# Tuning an antibody Fv against a DUF4268 protein

The target is a DUF4268 domain-containing protein from Bacteroidota. The site is a mostly helical surface with an adjoining loop, and the binder is an antibody Fv.

Target sequence: MDLSFYNKEFNEALKEIPKQNFHNQGLEISVEFVLNSIALKIYNPNWTSEPESPLNAKSRIFFSIWINKKTITENRVYYNIHALKLRELKGYKIQSRNFADLFRSKFSNFQTEWENIDTALGPLTLMEGWINLNKETIKSDIIKLSENFLKVSPIIDSALNNFKYK

Starting design: VH: QVQLVQSGAEVKKPGASVKVSCKASGYTSTNANMNWVRQATGQGLEWMGWMWLRSGYTGYAQKFQGRVTMTRNTSISTAYMELSSLRSEDTAVYYCARRNVPNRSTGIEFSEVWGQGTTVTVSS VL: QSVLTQPPSVSAAPGQKVTISCSGSSSIIGRYSVYWYQQLPGTAPKLLIYSNNKRLSGIPDRFSGSKSGTSATLGITGLQTGDEADYYCGTWDADLDVSVVFGGGTKLTVL

Computed backbone of the complex, before any changes:
């Protein structure tokens, strides 16, 4: 199994990503091993119920690029946006289906930029798709996917603004 | 094969309102964006706003905020754009444009179709 | 007063190649994908190119698009008299809210 190889490639991609562009938008990036998967996660501490511990917050929004043994067998690298327990997100009055509908309406003009994209999922997975796994290009593919997430991150803030307490 | 048919030409006086319709034929999906774009004679394209057809959510260009209202009636596959407080500068051809977005699980492929345009003339 | 700048006109003879440029700020065209539209006289606009360089189904391969930095280019080879039209670049912007920006348009004359 090549998990050790891919874990190295994910961490090398993280090192090569220009962090300043993400930090300027309030975004943080990390690589972690969770649920037998290697994941690069992109998140804003303001998109959680616990800004001081955003990766452990029960209510949160985050971007993910991930791989595991099953996806390697499928020859795929998956990407998605998760929106967990938004009804508990402090400062907002959110129904998850309404938030997902609004996000997807705003995101729809960008869907041609995302391979194998699906936005017809439940409200917890705002969007999901995959690219073909290529050992020789995986690092650059992760960087490119991360840059695509950076381009659409303002949609999250725009959608959240519609659900602020008034 | 989706086609968009718009309502006929209109002549209006300053201060009136106009409501342009855009009827789609040959489609049943609401997973699409409807855009409205206008063009004065000899001028470029000017985006007015958009609607997500499934939910009816709208976004309007700042220039038209407060004067434009976009609605739809999904049972008859028709979208509407209403522009109020008309001025001579609003004389233009008004287009609707529908964009299907690609989606893996539903099998929808990317496409974009424009209506034929509706001429609105504002004169006294 | 377009955020995206296009030359007002270009011309070339039948069979030749022409390019039409579209430029803007790094926060708009440098960040978001460019779309290209053709508008034949008296007709509605027609989408040719999306996502910078992808042709819509049915568009001949003599139409091409590219983007580098803050500049995008529509290329047309093997010019035909039927290509005489106005051409617009456009982009989508997510920064304030999802919106559409068009260039001012370029009139192509085939002489």
């Amino acid at each position: 199994m090549d998990l050790s190889f891919y874990n190295k490639e994910f961490n090398e991609a993280l090192k090569e990503i220009p962090k300043q562009n993400f930090h300027n938008q309030g975004l943080e990036i990390s690589v972690e091993f969770v649920l037998n998967s290697i994941a690069l996660k992109i998140y804003n501490p303001n998109w959680t119920s616990e800004p001081e511990s955003p990766l452990n917050a029960k209510s949160r929004i985050f971007f993910s690029i991930w791989i595991n043994k099953k996806t390697i067998t499928e020859n795929r690298v998956y990407y998605n946006i998760h929106a967990l327990k938004l009804r508990e997100l402090k400062g907002y009055k959110i129904q998850s289906r309404n938030f997902a509908d609004l996000f997807r309406s705003k995101f729809s003009n960008f869907q041609t930029e995302w391979e194998n994209i699906d936005t017809a999922l439940g409200p917890l997975t705002l969007m999901e798709g995959w690219i073909n796994l290529n050992k020789e290009t995986i690092k650059s593919d992760i960087i490119k996917l991360s840059e695509n997430f950076l381009k659409v991150s303002p949609i999250i803030d725009s959608a959240l603004n519609n659900f602020k307490y008034k | 094969q989706v086609q968009l048919v718009q309502s006929g030409a209109e002549v209006k006086k300053p201060g009136a309102s106009v409501k342009v319709s855009c009827k789609a034929s040959g489609y049943t999906s609401t997973n699409a964006n409807m855009n409205w774009v206008r063009q004065a004679t000899g001028q470029g394209l000017e985006w007015m706003g958009w609607m997500w057809l499934r939910s009816g959510y709208t976004g309007y260009a700042q220039k038209f905020q407060g004067r434009v209202t976009m609605t739809r009636n999904t049972s008859i596959s028709t979208a509407y754009m209403e522009l109020s407080s008309l001025r001579s500068e609003d004389t233009a051809v008004y287009y609707c444009a529908r964009r299907n977005v690609p989606n893996r699980s539903t099998g929808i492929e990317f496409s974009e179709v424009w209506g034929q345009g509706t001429t609105v003339t504002v004169s006294s | 007063q377009s955020v995206l700048t296009q030359p007002p006109s270009v011309s070339a003879a039948p069979g030749q190649k022409v390019t039409i440029s579209c430029s803007g700020s790094s926060s708009i065209i440098g960040r978001y994908s460019v779309y290209w539209y053709q508008q034949l006289p008296g007709t509605a606009p027609k989408l040719l190119i999306y996502s910078n360089n992808k042709r819509l189904s049915g568009i001949p391969d003599r139409f091409s698009g590219s983007k580098s930095g803050t500049s995008a280019t529509l290329g047309i080879t093997g010019l035909q008299t039927g290509d005489e039209a106005d051409y617009y670049c456009g982009t989508w912007d997510a920064d304030l809210d999802v919106s559409v920006v068009f260039g001012g348009g370029t009139k192509l004359t085939v002489l």

All structures here are computer models, and each outcome is a prediction drawn from them rather than a measurement. Numbering is sequential along each chain. Binder residues are marked heavy or light, and the others belong to the target. Each trial mutates the incumbent, the best design so far, and is compared with it.

## Trial 1: heavy V101Y + light W92Q

Heavy Val101 in CDR-H3 rests against Ser108 and Gln111, while light Trp92 in CDR-L3 covers Asn109 and Phe110. The predicted effect is strongly negative. The tyrosine adds hydrogen bonds and the glutamine keeps the tryptophan's partners, but heavy Pro102 and heavy Asn103 lose their bonds to Gln111 and Thr119. The bulkier ring may displace CDR-H3, though either mutation could be responsible.

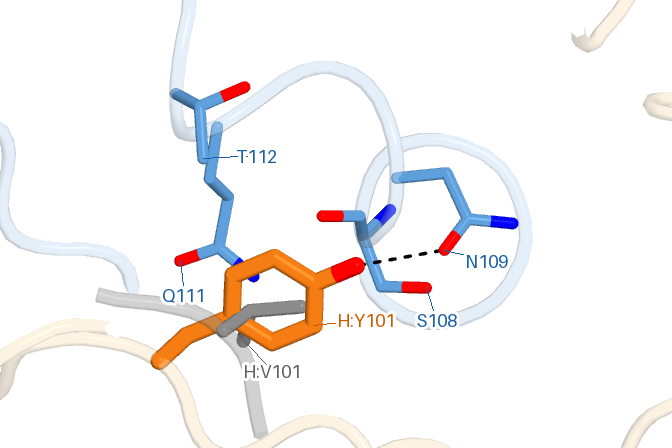
Heavy V101Y beside Ser108, Asn109, Gln111 and Thr112, with the old side chain gray, the new one orange and target residues blue. Only one of the repeated predictions is pictured each time, with dashes for its possible hydrogen bonds; some don't hold up in repeat predictions, and the text doesn't count them.

## Trial 2: heavy W52Y

In CDR-H2, heavy Trp52 lies across Ser105 and Ser108. Predicted affinity increases, and this becomes the incumbent. Tyrosine covers the same serines, and heavy Ser55 gains a hydrogen bond to Ser105, although heavy Trp50 loses its packing. A smaller ring may let the loop settle more comfortably against the helix.

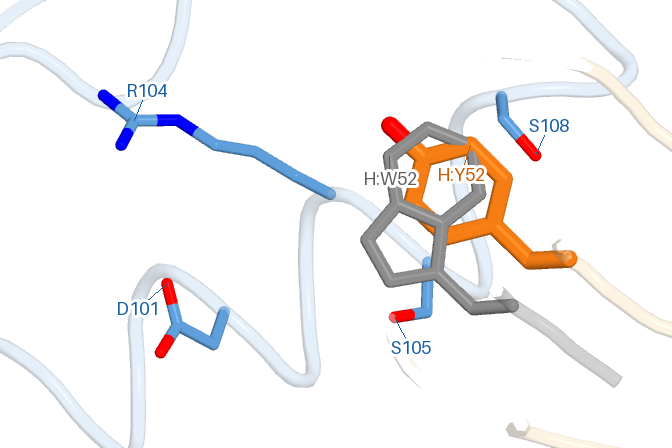
Heavy W52Y with target Arg104, Ser105 and Ser108.

## Trial 3: heavy R104G

Heavy Arg104 in CDR-H3 forms a salt bridge with Asp118, touches Trp130 and hydrogen-bonds to the backbones of Asn116 and Ile117. Removing its side chain is predicted to weaken binding. Only the main-chain bond to Ile117 survives, and neighboring bonds to Asp118 and Thr119 also go, perhaps because glycine loosens the loop.

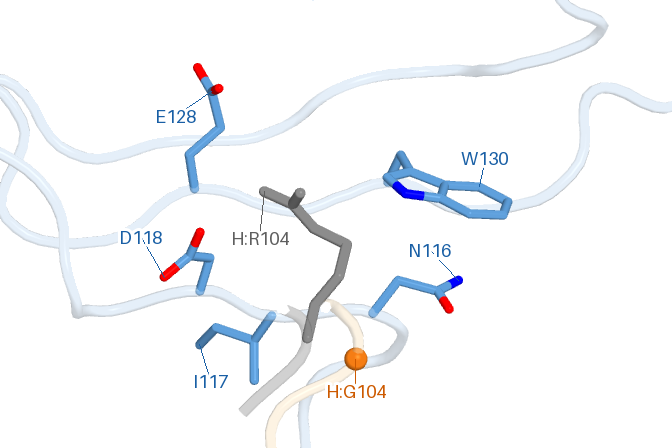
Heavy R104G against Asn116, Ile117, Asp118 and Trp130.

## Trial 4: heavy R104D

The same arginine, paired with Asp118, now becomes an acid. This variant is inferior by the score, so arginine stays. Aspartate keeps the Ile117 bond and touches Asn116, but the salt bridge and Trp130 contact vanish. A negative charge near Asp118 is probably unwelcome.

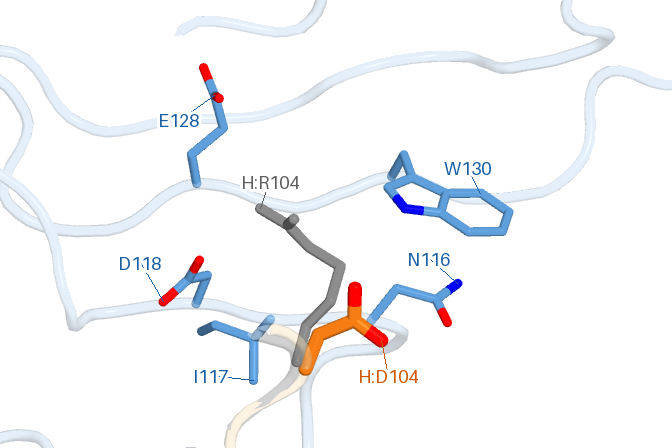
Heavy R104D near Asn116, Ile117 and Asp118.

## Trial 5: heavy Y52F + heavy R104N

Heavy Tyr52, over Ser105 and Ser108, loses its hydroxyl, and heavy Arg104, the partner of Asp118, becomes neutral. Predicted affinity hardly moves, and the incumbent stands. Phenylalanine covers both serines, asparagine retains Asn116 and Ile117, and light Arg31 gains hydrogen bonds. Either the salt bridge is dispensable or other changes offset its loss.

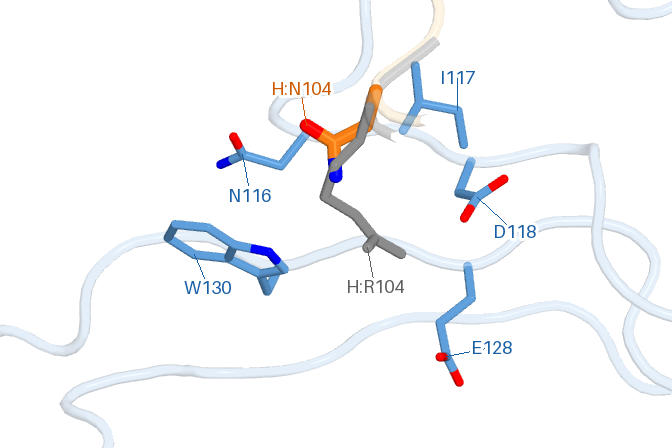
Heavy R104N with Asn116, Ile117, Asp118 and Trp130.

## Trial 6: heavy P102T

Heavy Pro102 in CDR-H3 nestles against Gln111 and Thr112, its backbone bonded to Gln111. The threonine variant is expected to be a much weaker binder. It cannot be placed reliably on the target, so its contacts are unknown. Proline's rigidity plausibly holds the loop in shape.

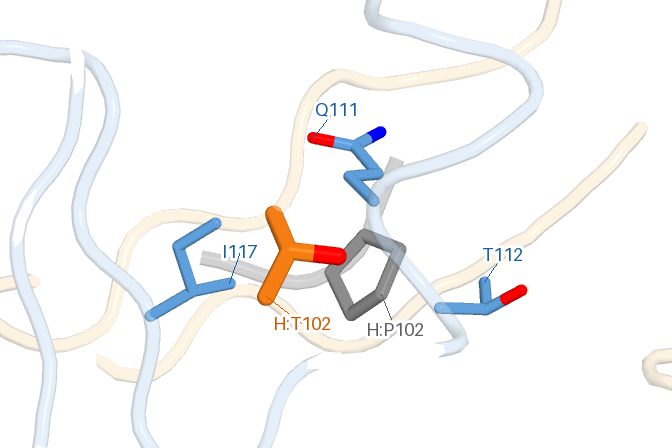
Heavy P102T beside Gln111, Thr112 and Ile117.

## Trial 7: heavy N31Y + heavy N103Q

Heavy Asn31 in CDR-H1 has no lasting partner, whereas heavy Asn103 in CDR-H3 hydrogen-bonds to Asp118 and Thr119. The predicted effect is positive, and both mutations are carried forward. Glutamine bonds to both the backbone and side chain of Thr119, while tyrosine just grazes Ala120. The longer amide may suit this target loop better, but neither mutation is tested alone.

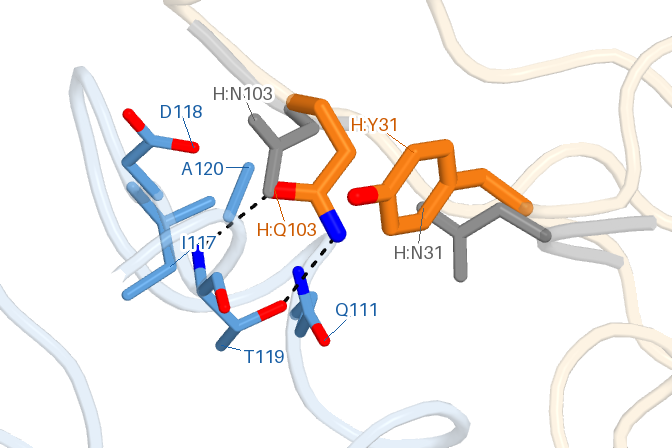
Heavy N103Q + heavy N31Y with Asp118, Thr119 and Ala120.

## Trial 8: heavy S55F + heavy P102E + light S51R + light W92Y

Heavy Ser55 bonds to Ser105, and heavy Pro102 sits on Gln111 and Thr112. Light Ser51 in CDR-L2 bonds to Glu113, and light Trp92 contacts Asn109, Phe110 and Glu113. Predicted affinity decreases sharply, and no trustworthy binding geometry emerges. Losing the proline is a reasonable suspect after trial 6, though the other mutations may contribute.

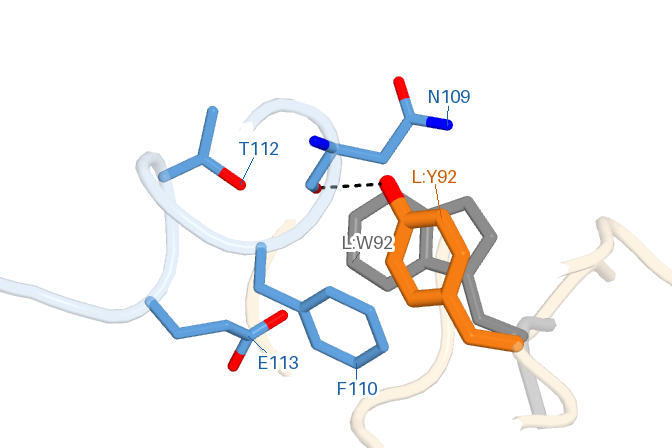
Light W92Y near Asn109, Phe110 and Glu113.

## Trial 9: heavy N100D + light S99Y

Neither heavy Asn100 in CDR-H3 nor light Ser99 in CDR-L3 consistently touches the target. The predicted effect is neutral, and the pair is set aside. The replacements find no partners either, which probably explains the indifference.

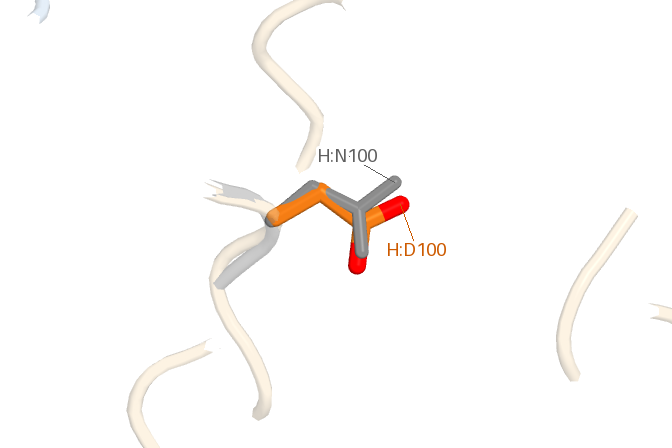
Heavy N100D, with no target residue close enough to draw.

## Trial 10: heavy Y57R + heavy S105D + light R31Y + light Y32N

Heavy Tyr57 in CDR-H2 lies along Leu102, Ser105 and Lys106, and heavy Ser105 in CDR-H3 bonds to Asp118. In CDR-L1, light Arg31 bonds to the Leu150 backbone and light Tyr32 leans on Phe110 and Lys151. The combination is predicted to weaken binding greatly. Heavy Arg57 loses Lys106, heavy Asp105 sits against the like-charged Asp118, light Tyr31 engages Lys151, and light Asn32 disengages. Repulsion and lost aromatic packing are both plausible costs.

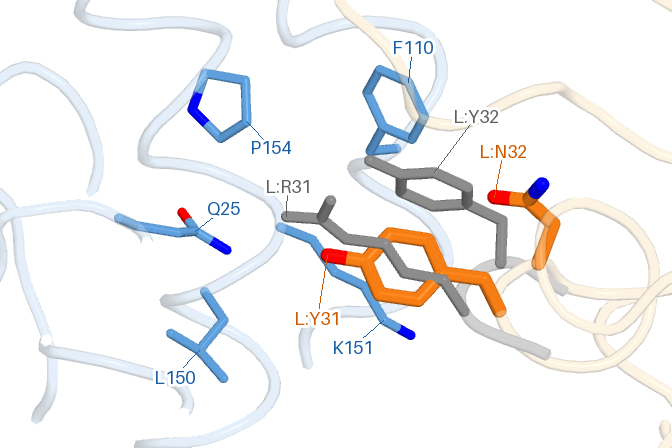
Light R31Y + light Y32N beside Phe110, Leu150 and Lys151.

## Trial 11: light D93V

Light Asp93 in CDR-L3 makes no persistent contact. Valine leaves the design about level by the score and is not adopted. It brushes Phe110, while light Ala94 picks up Ile155 and light Val98 picks up Lys106, apparently too little to matter.

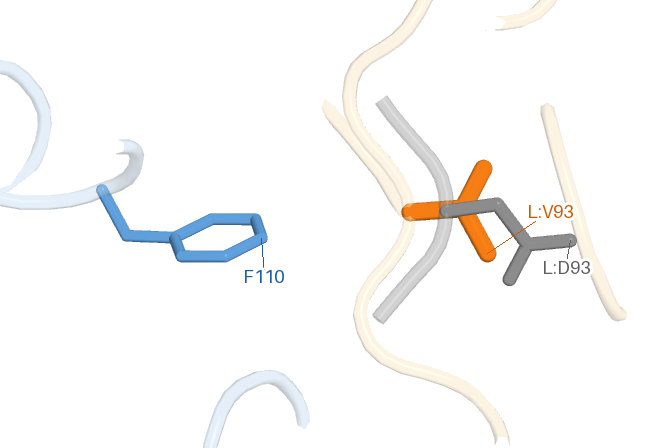
Light D93V next to target Phe110.

## Trial 12: heavy N33F + heavy S55K + heavy Y57F + light S51D

Each original residue makes hydrogen bonds: heavy Asn33 in CDR-H1 to Ser108 and Asn109, heavy Ser55 to Ser105, heavy Tyr57 to Lys106, and light Ser51 to Glu113. The variant is far inferior by the score. All those bonds disappear, although both phenylalanines touch the helix and heavy Lys55 forms a salt bridge with Asp101. Light Asp51 bonds to Thr112 but brings its charge close to Glu113. The lost bonds and repulsion likely outweigh the gains.

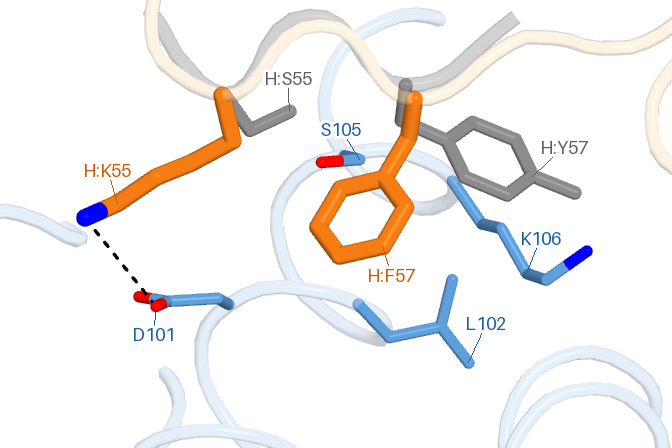
Heavy Y57F + heavy S55K with target Asp101, Leu102, Ser105 and Lys106.

## Trial 13: heavy E109K + light D97G

Heavy Glu109 in CDR-H3 has no regular partner, while light Asp97 in CDR-L3 forms a salt bridge with Lys106. Predicted affinity is essentially unchanged, so the incumbent remains. Neither new residue engages the target, suggesting that the bridge is worth little, unless the lysine compensates indirectly.

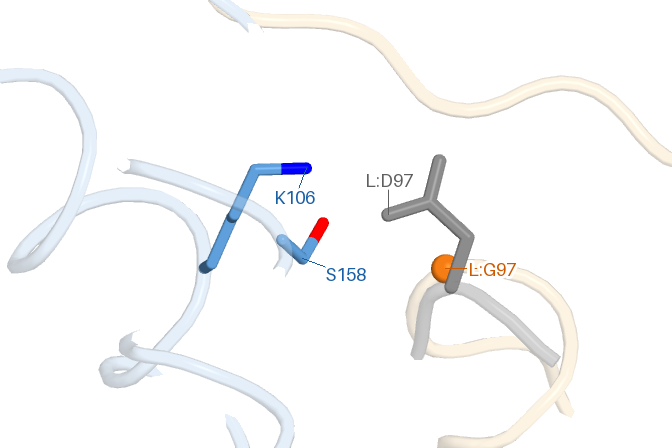
Light D97G near Lys106 and Ser158.

## Trial 14: light L56Q + light D93V

Light Leu56 in CDR-L2, like light Asp93, has no stable hold on the target. This pair makes no appreciable difference to predicted binding and is dropped. Glutamine stays out of contact, and the small packing gains of trial 11 recur.

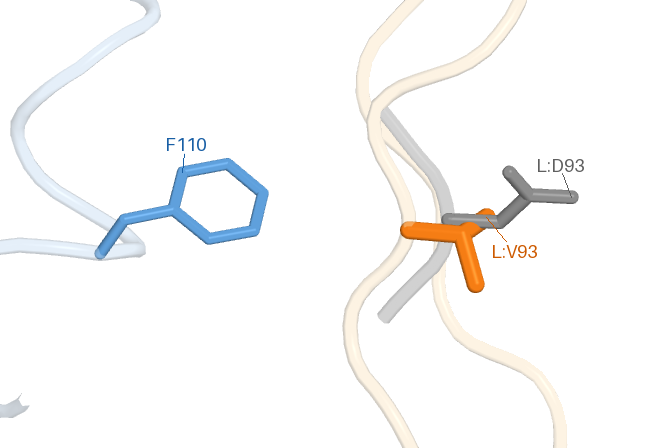
Light D93V alongside target Phe110.

## Trial 15: heavy E109K + light D93V + light S99Y + light V100M

These positions lie in CDR-H3 and CDR-L3, and none of the original residues steadily contacts the target. The variant is expected to be a stronger binder and becomes the incumbent. Of the new residues, only light Val93 even skims the target, at Phe110. Elsewhere, heavy Tyr31 settles onto Ala120, heavy Ser105 adds a backbone bond to Asp118, and heavy Tyr57 trades Lys106 for Asp101.

Contacts at the mutated positions do not explain the gain, which may reflect loop positioning. Light V100M is the only previously untried mutation, but the combination could equally be responsible.

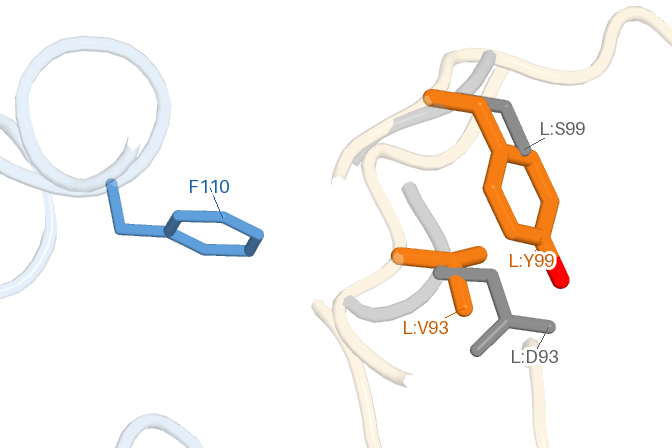
Light D93V + light S99Y with target Phe110.

## The resulting design

The design from trial 15 is the overall best, with a predicted affinity far above that of the start and a confidently modelled interface. It carries N31Y + W52Y + N103Q + E109K in the heavy chain and D93V + S99Y + V100M in the light.

Final design: VH: QVQLVQSGAEVKKPGASVKVSCKASGYTSTYANMNWVRQATGQGLEWMGWMYLRSGYTGYAQKFQGRVTMTRNTSISTAYMELSSLRSEDTAVYYCARRNVPQRSTGIKFSEVWGQGTTVTVSS VL: QSVLTQPPSVSAAPGQKVTISCSGSSSIIGRYSVYWYQQLPGTAPKLLIYSNNKRLSGIPDRFSGSKSGTSATLGITGLQTGDEADYYCGTWVADLDVYMVFGGGTKLTVL

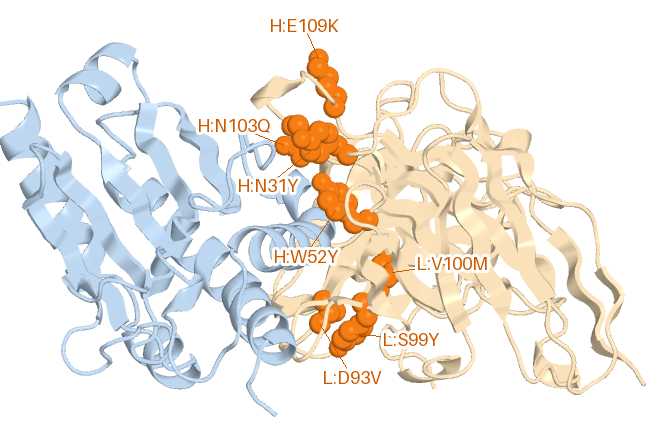
The final complex, with the target pale blue, the binder pale orange and side chains that differ from the start as orange spheres.

## What this target wants

Along the helical stretch from Ser105 to Thr112, the predictions favor a single aromatic ring over tryptophan at heavy 52, and proline at heavy 102. At the loop from Asn116 to Ala120, they favor arginine over glycine or aspartate at heavy 104, though asparagine may serve. Heavy Gln103 and heavy Tyr31 are favored as a pair.

On the less direct evidence of combined mutations, the predictions also favor compact heavy Val101, aromatic light Tyr32 and light Trp92 around target Phe110, and small, neutral hydrogen-bonding residues at heavy 33, heavy 55, heavy 105 and light 51. Positions outside the interface may help in combination.

They argue against replacing the proline, placing acids beside Asp118 or Glu113, and accepting new contacts at the expense of the existing hydrogen-bond network.